# Reshaping a minibinder against ribosomal protein uL18

Our target is large ribosomal subunit protein uL18 from Picrophilus torridus.

Target sequence: MKTPPVLKRRREGVTDYRKRYRLVISRETRAVIRQTRKGLIIQLVDYVPEGDHVLVTVTNKTLKKALNIDGNNIQMYYLAGYMAAKKGISLGISGAVVDTGRAIFRKGGRIAAAIKGLIDGGLEINADEDIFPDESRLNGEHLKQRLDINEIKSKIGE

Starting binder sequence: HMMTPKEQKEFLDLMREIVGFMRKFLSKYKESDDPHEKKLFAYLVRRKARIFGEFVEEYRDQLSEEGKRELERLINEAKRLVEELEREVAKQ

This is the structural model for those sequences.
Amino acid sequence: MKTPPVLKRRREGVTDYRKRYRLVISRETRAVIRQTRKGLIIQLVDYVPEGDHVLVTVTNKTLKKALNIDGNNIQMYYLAGYMAAKKGISLGISGAVVDTGRAIFRKGGRIAAAIKGLIDGGLEINADEDIFPDESRLNGEHLKQRLDINEIKSKIGE
Amino acid sequence: HMMTPKEQKEFLDLMREIVGFMRKFLSKYKESDDPHEKKLFAYLVRRKARIFGEFVEEYRDQLSEEGKRELERLINEAKRLVEELEREVAKQ
């Protein structure tokens, strides 16, 4: 018997063509997050038959040049994700699947902060809400020299 | 099986937006002196054209005759943009 998947999804009268569009364009895009000895790398990459296309790259150098910030903490990962998402949005990317490679994932950690930044910057990413650092950690309340996240996010949005 | 007038407006607005991205990226391609940027913008024009074509194929028959005429104008513009991109790429 053919299973009629349309019974659970309305084929006729699809009323949200923008949601359909966002799903189509995000199927090929990965949000690659890498922790290296030289620092953080976040890339938006399309994997297509003709080869990989790197759409956005955000590194510690990117953040230093654009925002004069540096570090290897929760706030830096969050801001890198936020910037990468904003850059991706400007290129018409609406979502991505996260690829952390071989990195060890921990709830509330730096990788989770980067994912939260990607989401807050506007990319649709499927992630459990309970993995993200709490607001106090994102604001740097555990850090001696914290950044003003809201001020910096405003500068990225410019 | 046919779009309502509201759905048709939303669909055509989206299709215009896709063509707008193609136009923007072609312009950026032509302005750039960096081979890596040119490669990126060429890819982005082609990606948007592919998506545009998929949506035309899936939804064209659900449009009114007036909607089909408007979509055909957008199709012709998308074709011109791709043709211009490929001419520019061939100059490299």

Every structure and every effect on binding here comes from computation, with nothing measured in the laboratory.

## The second helix and its partners

We begin with L44K/R47N, in the binder's second helix. Leu44 rests against target Leu91, while Arg47 forms a salt bridge with target Asp46 and a hydrogen bond to the backbone of target Ile25.

Computed binding hardly moves, so we keep the starting design. Lys44 hydrogen-bonds to the backbone of target Leu91, but the short Asn47 only grazes the surface, and the binder's bonds to the target backbone at Ser90 and Gly92 disappear. Gains and losses may cancel.

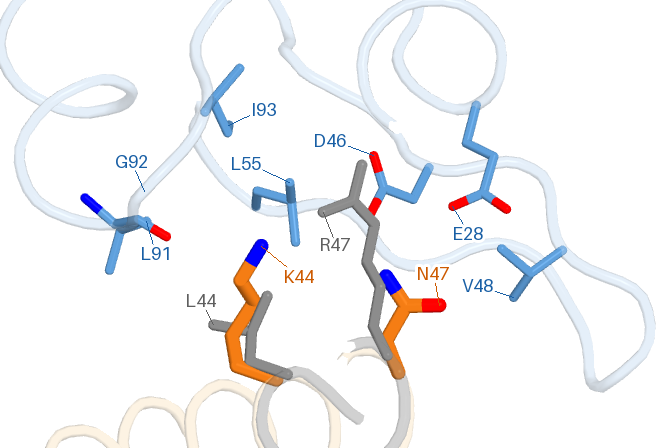
L44K/R47N near target Glu28, Asp46, Val48 and Leu91, with old side chains in gray, new ones in orange and target residues in blue. In every panel, a dashed line is a polar contact in that particular model; some don't hold up in repeat predictions, and the text doesn't count them.

Next comes Q62E, at a glutamine that just brushes target Tyr17. The predicted effect is neutral, and we set it aside. Glu62 does form a salt bridge with target Arg11, but an ion pair at the rim may barely repay the cost of displacing water.

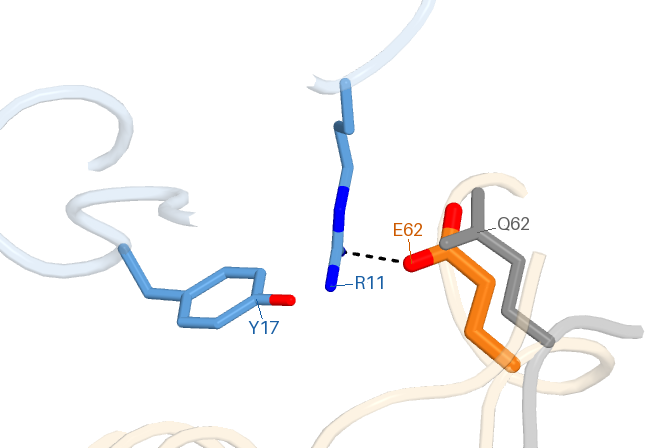
Q62E beside target Arg11 and Tyr17.

Now consider K48Q/R69K. Lys48 hydrogen-bonds to target Tyr21 and the backbone of target Gly92. Arg69, in the third helix, has no lasting contact with the target.

Computed binding goes up, and this becomes the best design so far. Gln48 keeps the bond to target Tyr21, while binder Arg47 switches its backbone partner from target Ile25 to Leu91. Shedding a positive charge near an arginine-rich surface may help, although we cannot separate the two substitutions.

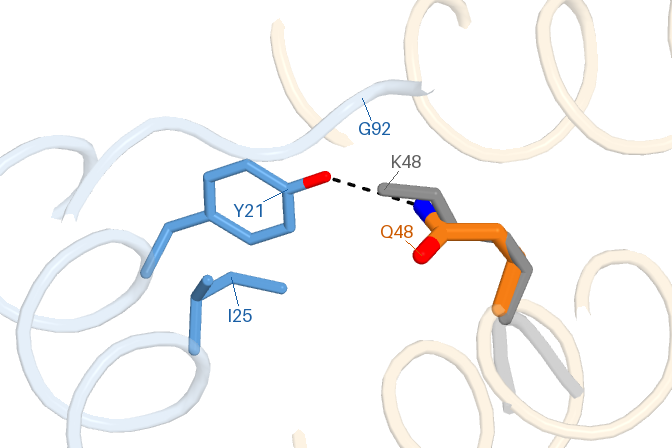
K48Q with target Tyr21, Ile25 and Gly92.

## Around the target's tyrosines and out to the rim

D13W puts a large aromatic ring in the first helix, where Asp13 only skims target Arg18. Predicted binding stays about level, and the aspartate remains. Trp13 lies against target Thr3, Pro4 and Pro5, but binder Glu17 loses its salt bridge to target Arg18, perhaps offsetting the new packing.

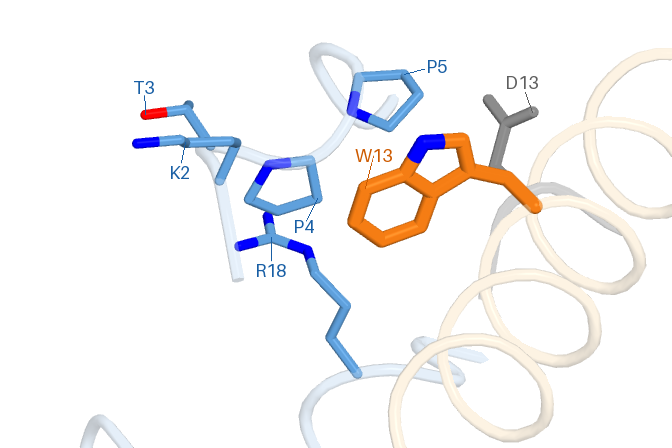
D13W with target Thr3, Pro4, Pro5 and Arg18.

With Q48N we shorten the amide side chain that hydrogen-bonds to target Tyr21. There is little change in computed binding, so we keep Gln48. Asparagine scarcely reaches the tyrosine, which suggests that the bond itself contributes little. That fits the idea that being uncharged matters more here.

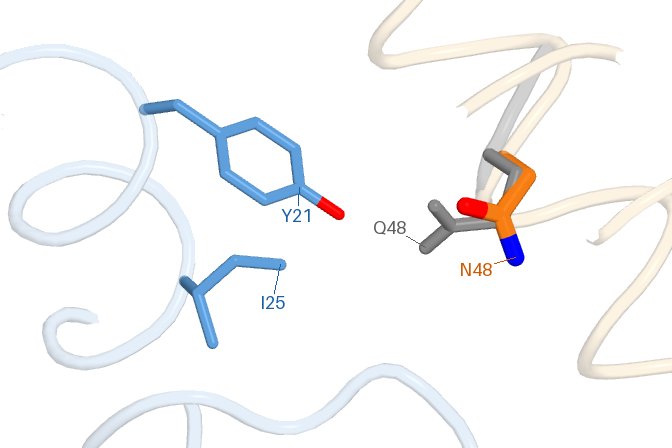
Q48N near target Tyr21 and Ile25.

F11W enlarges a binder ring that sits against target Tyr17. The variant is predicted to bind about as tightly, and Phe11 stays. Tryptophan leans on the same tyrosine, so phenylalanine probably supplies enough surface already.

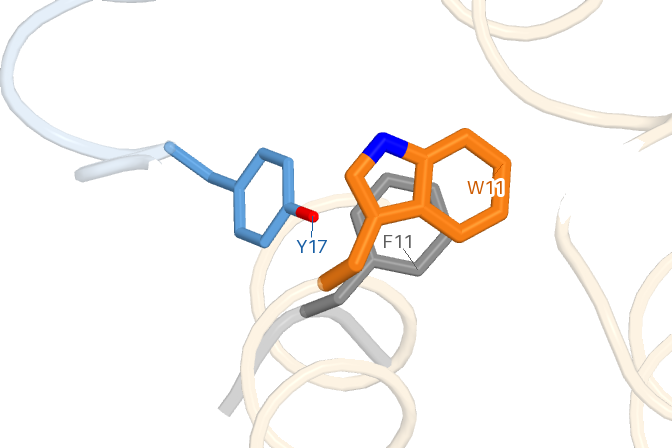
F11W beside target Tyr17.

At the binder's N terminus, H1G removes a histidine with no regular partner on the target. The predicted effect is negligible, and we leave it behind. Glycine finds no partner either, and a new hydrogen bond from binder Glu7 to target Thr15 brings no evident benefit.

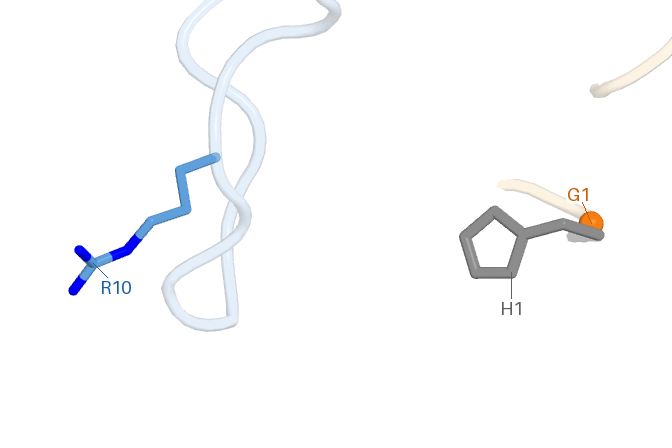
H1G near target Arg10.

Q8E/E65P changes residues in the first and third helices, neither in sustained contact with the target. Computed binding holds steady, and the pair is not adopted. The new side chains also stay clear of the target, which is the likely explanation.

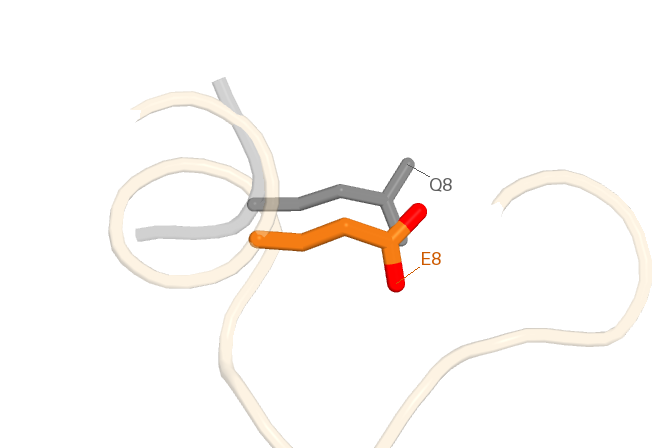
Q8E, with no target residue near enough to show.

## Near target Ile25, Asp46 and Tyr17

Take E10F/R47Y. Glu10 has no stable target contact. In the best design so far, Arg47 pairs with target Asp46 and hydrogen-bonds to the backbone of target Leu91.

The predicted effect is neutral, so neither is kept. Phe10 just brushes target Tyr17. Tyr47 packs against target Ile25 and hydrogen-bonds to the target backbone at Val24 and Ile25, but gives up the salt bridge. This may be an even trade of charge pairing for fit.

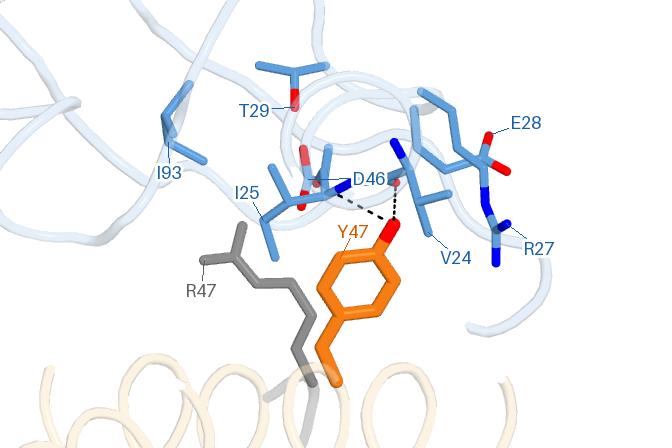
R47Y among target Val24, Ile25 and Asp46.

E10S tries a small polar residue in place of that same unengaged glutamate. Computed binding is essentially unchanged, and Glu10 stays. Serine makes only glancing contact with target Val14 and Tyr17, so this position seems too peripheral to matter much.

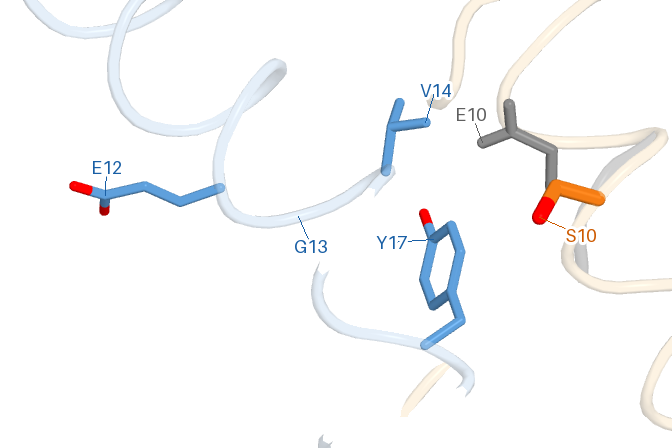
E10S near target Val14 and Tyr17.

R47K keeps the positive charge but changes the shape of the side chain that reaches target Asp46 and the backbone of target Leu91. The design is predicted to bind far more tightly, and it becomes the best design so far.

Lys47 retains the salt bridge to target Asp46 while packing against target Ile25 and hydrogen-bonding to its backbone. Binder Arg50, meanwhile, loses its salt bridge to target Glu28.

Why might such a conservative substitution do so much? Asparagine barely reaches, and tyrosine packs but has no charge. Arginine, in the starting design, makes the same polar contacts as lysine without the packing. A slender chain ending in a compact charge may be what satisfies all these partners at once.

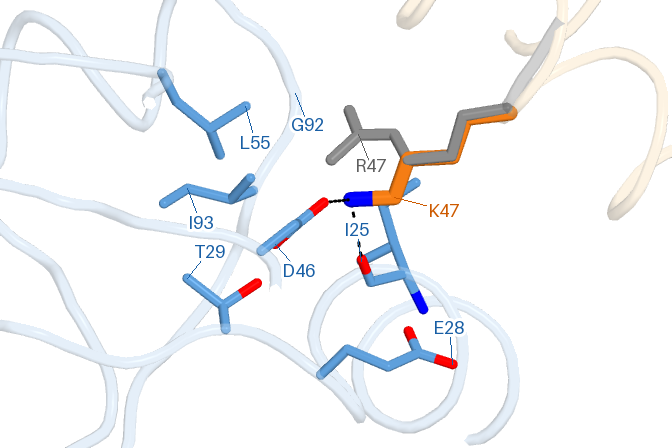
R47K with target Ile25, Glu28, Thr29 and Asp46.

## The rim and the face around target Tyr21

We try Q62E in this new background, where Gln62 still only grazes target Tyr17. Again computed binding barely shifts, and the glutamine stays. Glu62 now rests against target Arg11, while binder Glu54 loses its salt bridge to target Arg27. Reaching target Arg11 seems to offer little in either background.

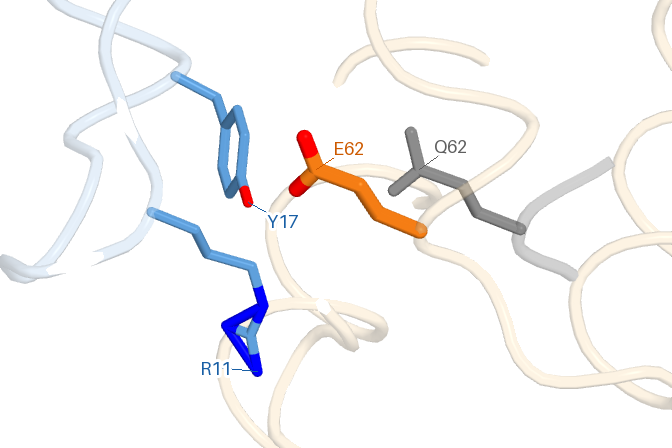
Q62E with target Arg11 and Tyr17.

G20N adds a side chain in the first helix, where glycine makes no consistent target contact. The predicted effect is negligible, and we keep Gly20. Asparagine does not engage the target either, probably because it lies out of reach.

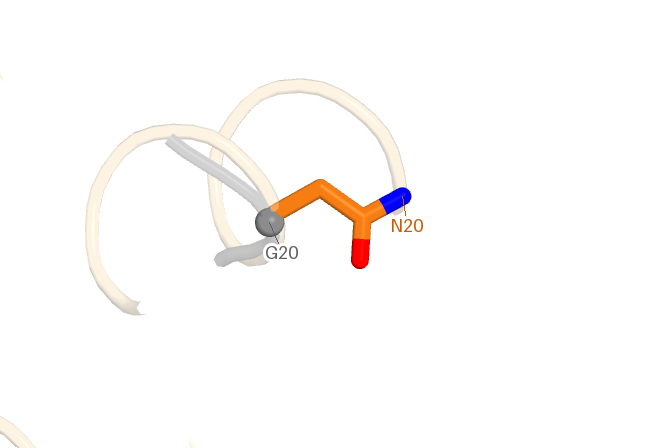
G20N, with no target residue close enough to appear.

Now we come to F21K/E65P. Binder Phe21 lies against target Gly92, while Glu65 has no steady partner on the target. Computed binding goes up slightly, and both substitutions enter the best design so far.

Binder Lys21 hydrogen-bonds to target Tyr21, and Pro65 stays off the interface. A flexible donor may suit the tyrosine's hydroxyl better than a nonpolar ring suits the nearby loop. The earlier neutral trial containing E65P points toward the lysine, but neither substitution is tested alone.

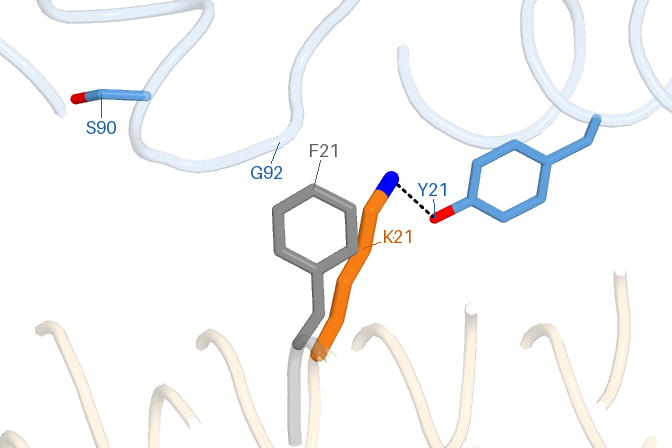
F21K with target Tyr21, Ser90 and Gly92.

F55Y adds a hydroxyl to a ring nestled against target Arg20 and Tyr21. This variant is predicted to bind about equally well, so Phe55 stays. Tyrosine preserves the packing and adds hydrogen bonds to the target backbone at Tyr17 and Tyr21. These may merely replace bonds that the hydroxyl would make with water.

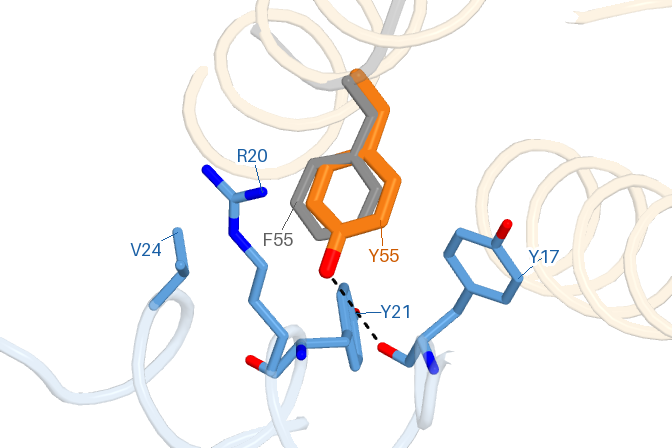
F55Y among target Tyr17, Arg20, Tyr21 and Val24.

## The target's strands and the binder's periphery

L14I/Y43H alters two patches. Leu14 touches target Tyr17, Arg18 and Tyr21. Tyr43 lies across target Asp46, His53 and Leu55, and hydrogen-bonds to that aspartate.

Computed binding stays much the same, and we pass over the pair. Ile14 keeps leucine's partners, and His43 keeps tyrosine's except for target Leu55. Binder Tyr59 also lets go of target Arg20. The replacements plausibly preserve enough of the original chemistry.

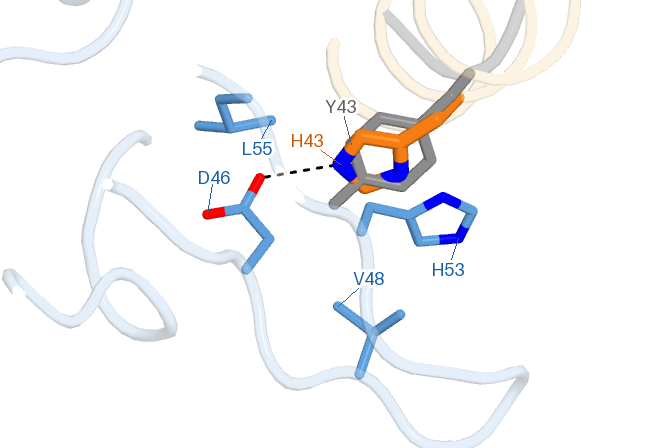
Y43H against target Asp46, His53 and Leu55.

D61S removes a negative charge from a second-helix position with no lasting target contact. The predicted effect is neutral, and Asp61 remains. Serine is likewise unengaged, and the shift of binder Tyr59's packing from target Arg20 to Val14 appears inconsequential.

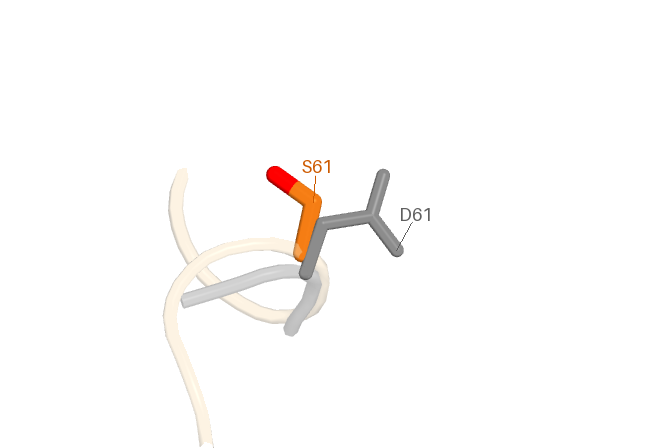
D61S, with no target residue within drawing range.

H1Q/Y43T replaces the free terminal histidine along with the tyrosine that spans target Asp46, His53 and Leu55. Predicted binding is little changed, and neither substitution is kept.

Gln1 finds no partner, and Thr43 touches only target His53. Hydrogen bonds to target Asp46, Ser90 and Arg20 vanish, while one forms to the backbone of target Val14. The contacts do not explain why these losses cost so little.

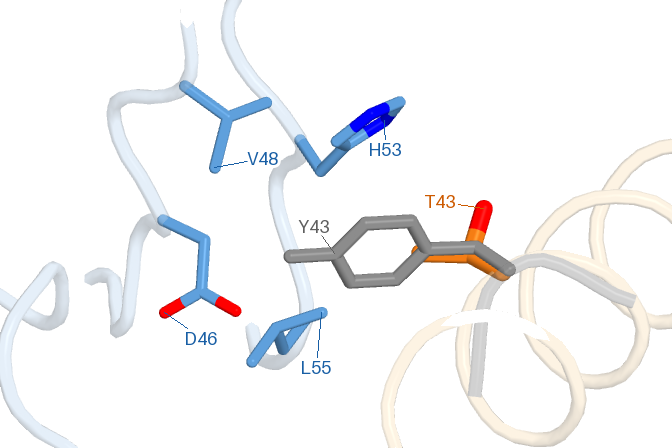
Y43T with target Asp46, His53 and Leu55.

## The interface as a whole

The best design overall carries F21K/R47K/K48Q/E65P/R69K. It is predicted to bind far more tightly than the starting design, and its interface is modelled with confidence.

Final binder sequence: HMMTPKEQKEFLDLMREIVGKMRKFLSKYKESDDPHEKKLFAYLVRKQARIFGEFVEEYRDQLSPEGKKELERLINEAKRLVEELEREVAKQ

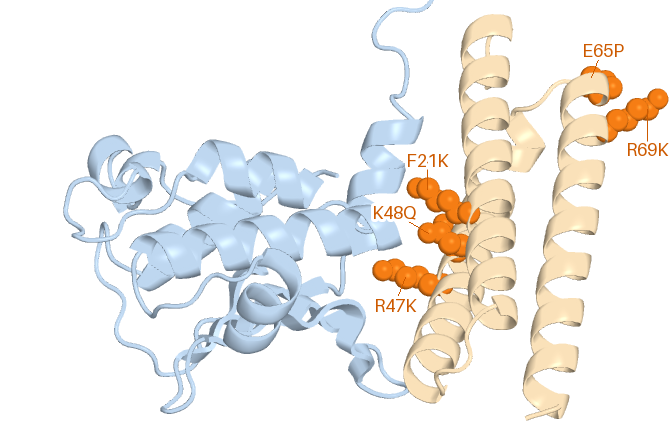
The whole final complex, with the target in pale blue, the binder in pale orange and side chains that differ from the start as orange spheres.

So what does this target want? The predictions favor two helices that cover its Tyr17, Tyr21 and Val24 with nonpolar and aromatic side chains, here binder Phe11, Leu14, Ile18, Ile51, Phe55 and Tyr59. Binder Phe25, Leu40 and Leu44 cover target Leu55 and Leu91, while binder Glu17, Glu54 and Glu58 meet target Arg18, Arg27 and Arg20, respectively. Most of these positions are never varied, so their importance is inferred from the modelled contacts.

The clearest predicted preference is for lysine at binder position 47, joining target Asp46 and Ile25. More tentatively, the predictions favor an uncharged amide at 48 and lysine at 21, both near target Tyr21. Binder position 43 appears tolerant of smaller polar residues.

No trial plainly lowers computed binding, so what to avoid is mostly what brings no predicted gain: arginine, asparagine or tyrosine at binder position 47, extra bulk at 11 or 13, and contacts added at the rim. Above all, the predictions favor a side chain that combines charge pairing, hydrogen bonding and packing in one place.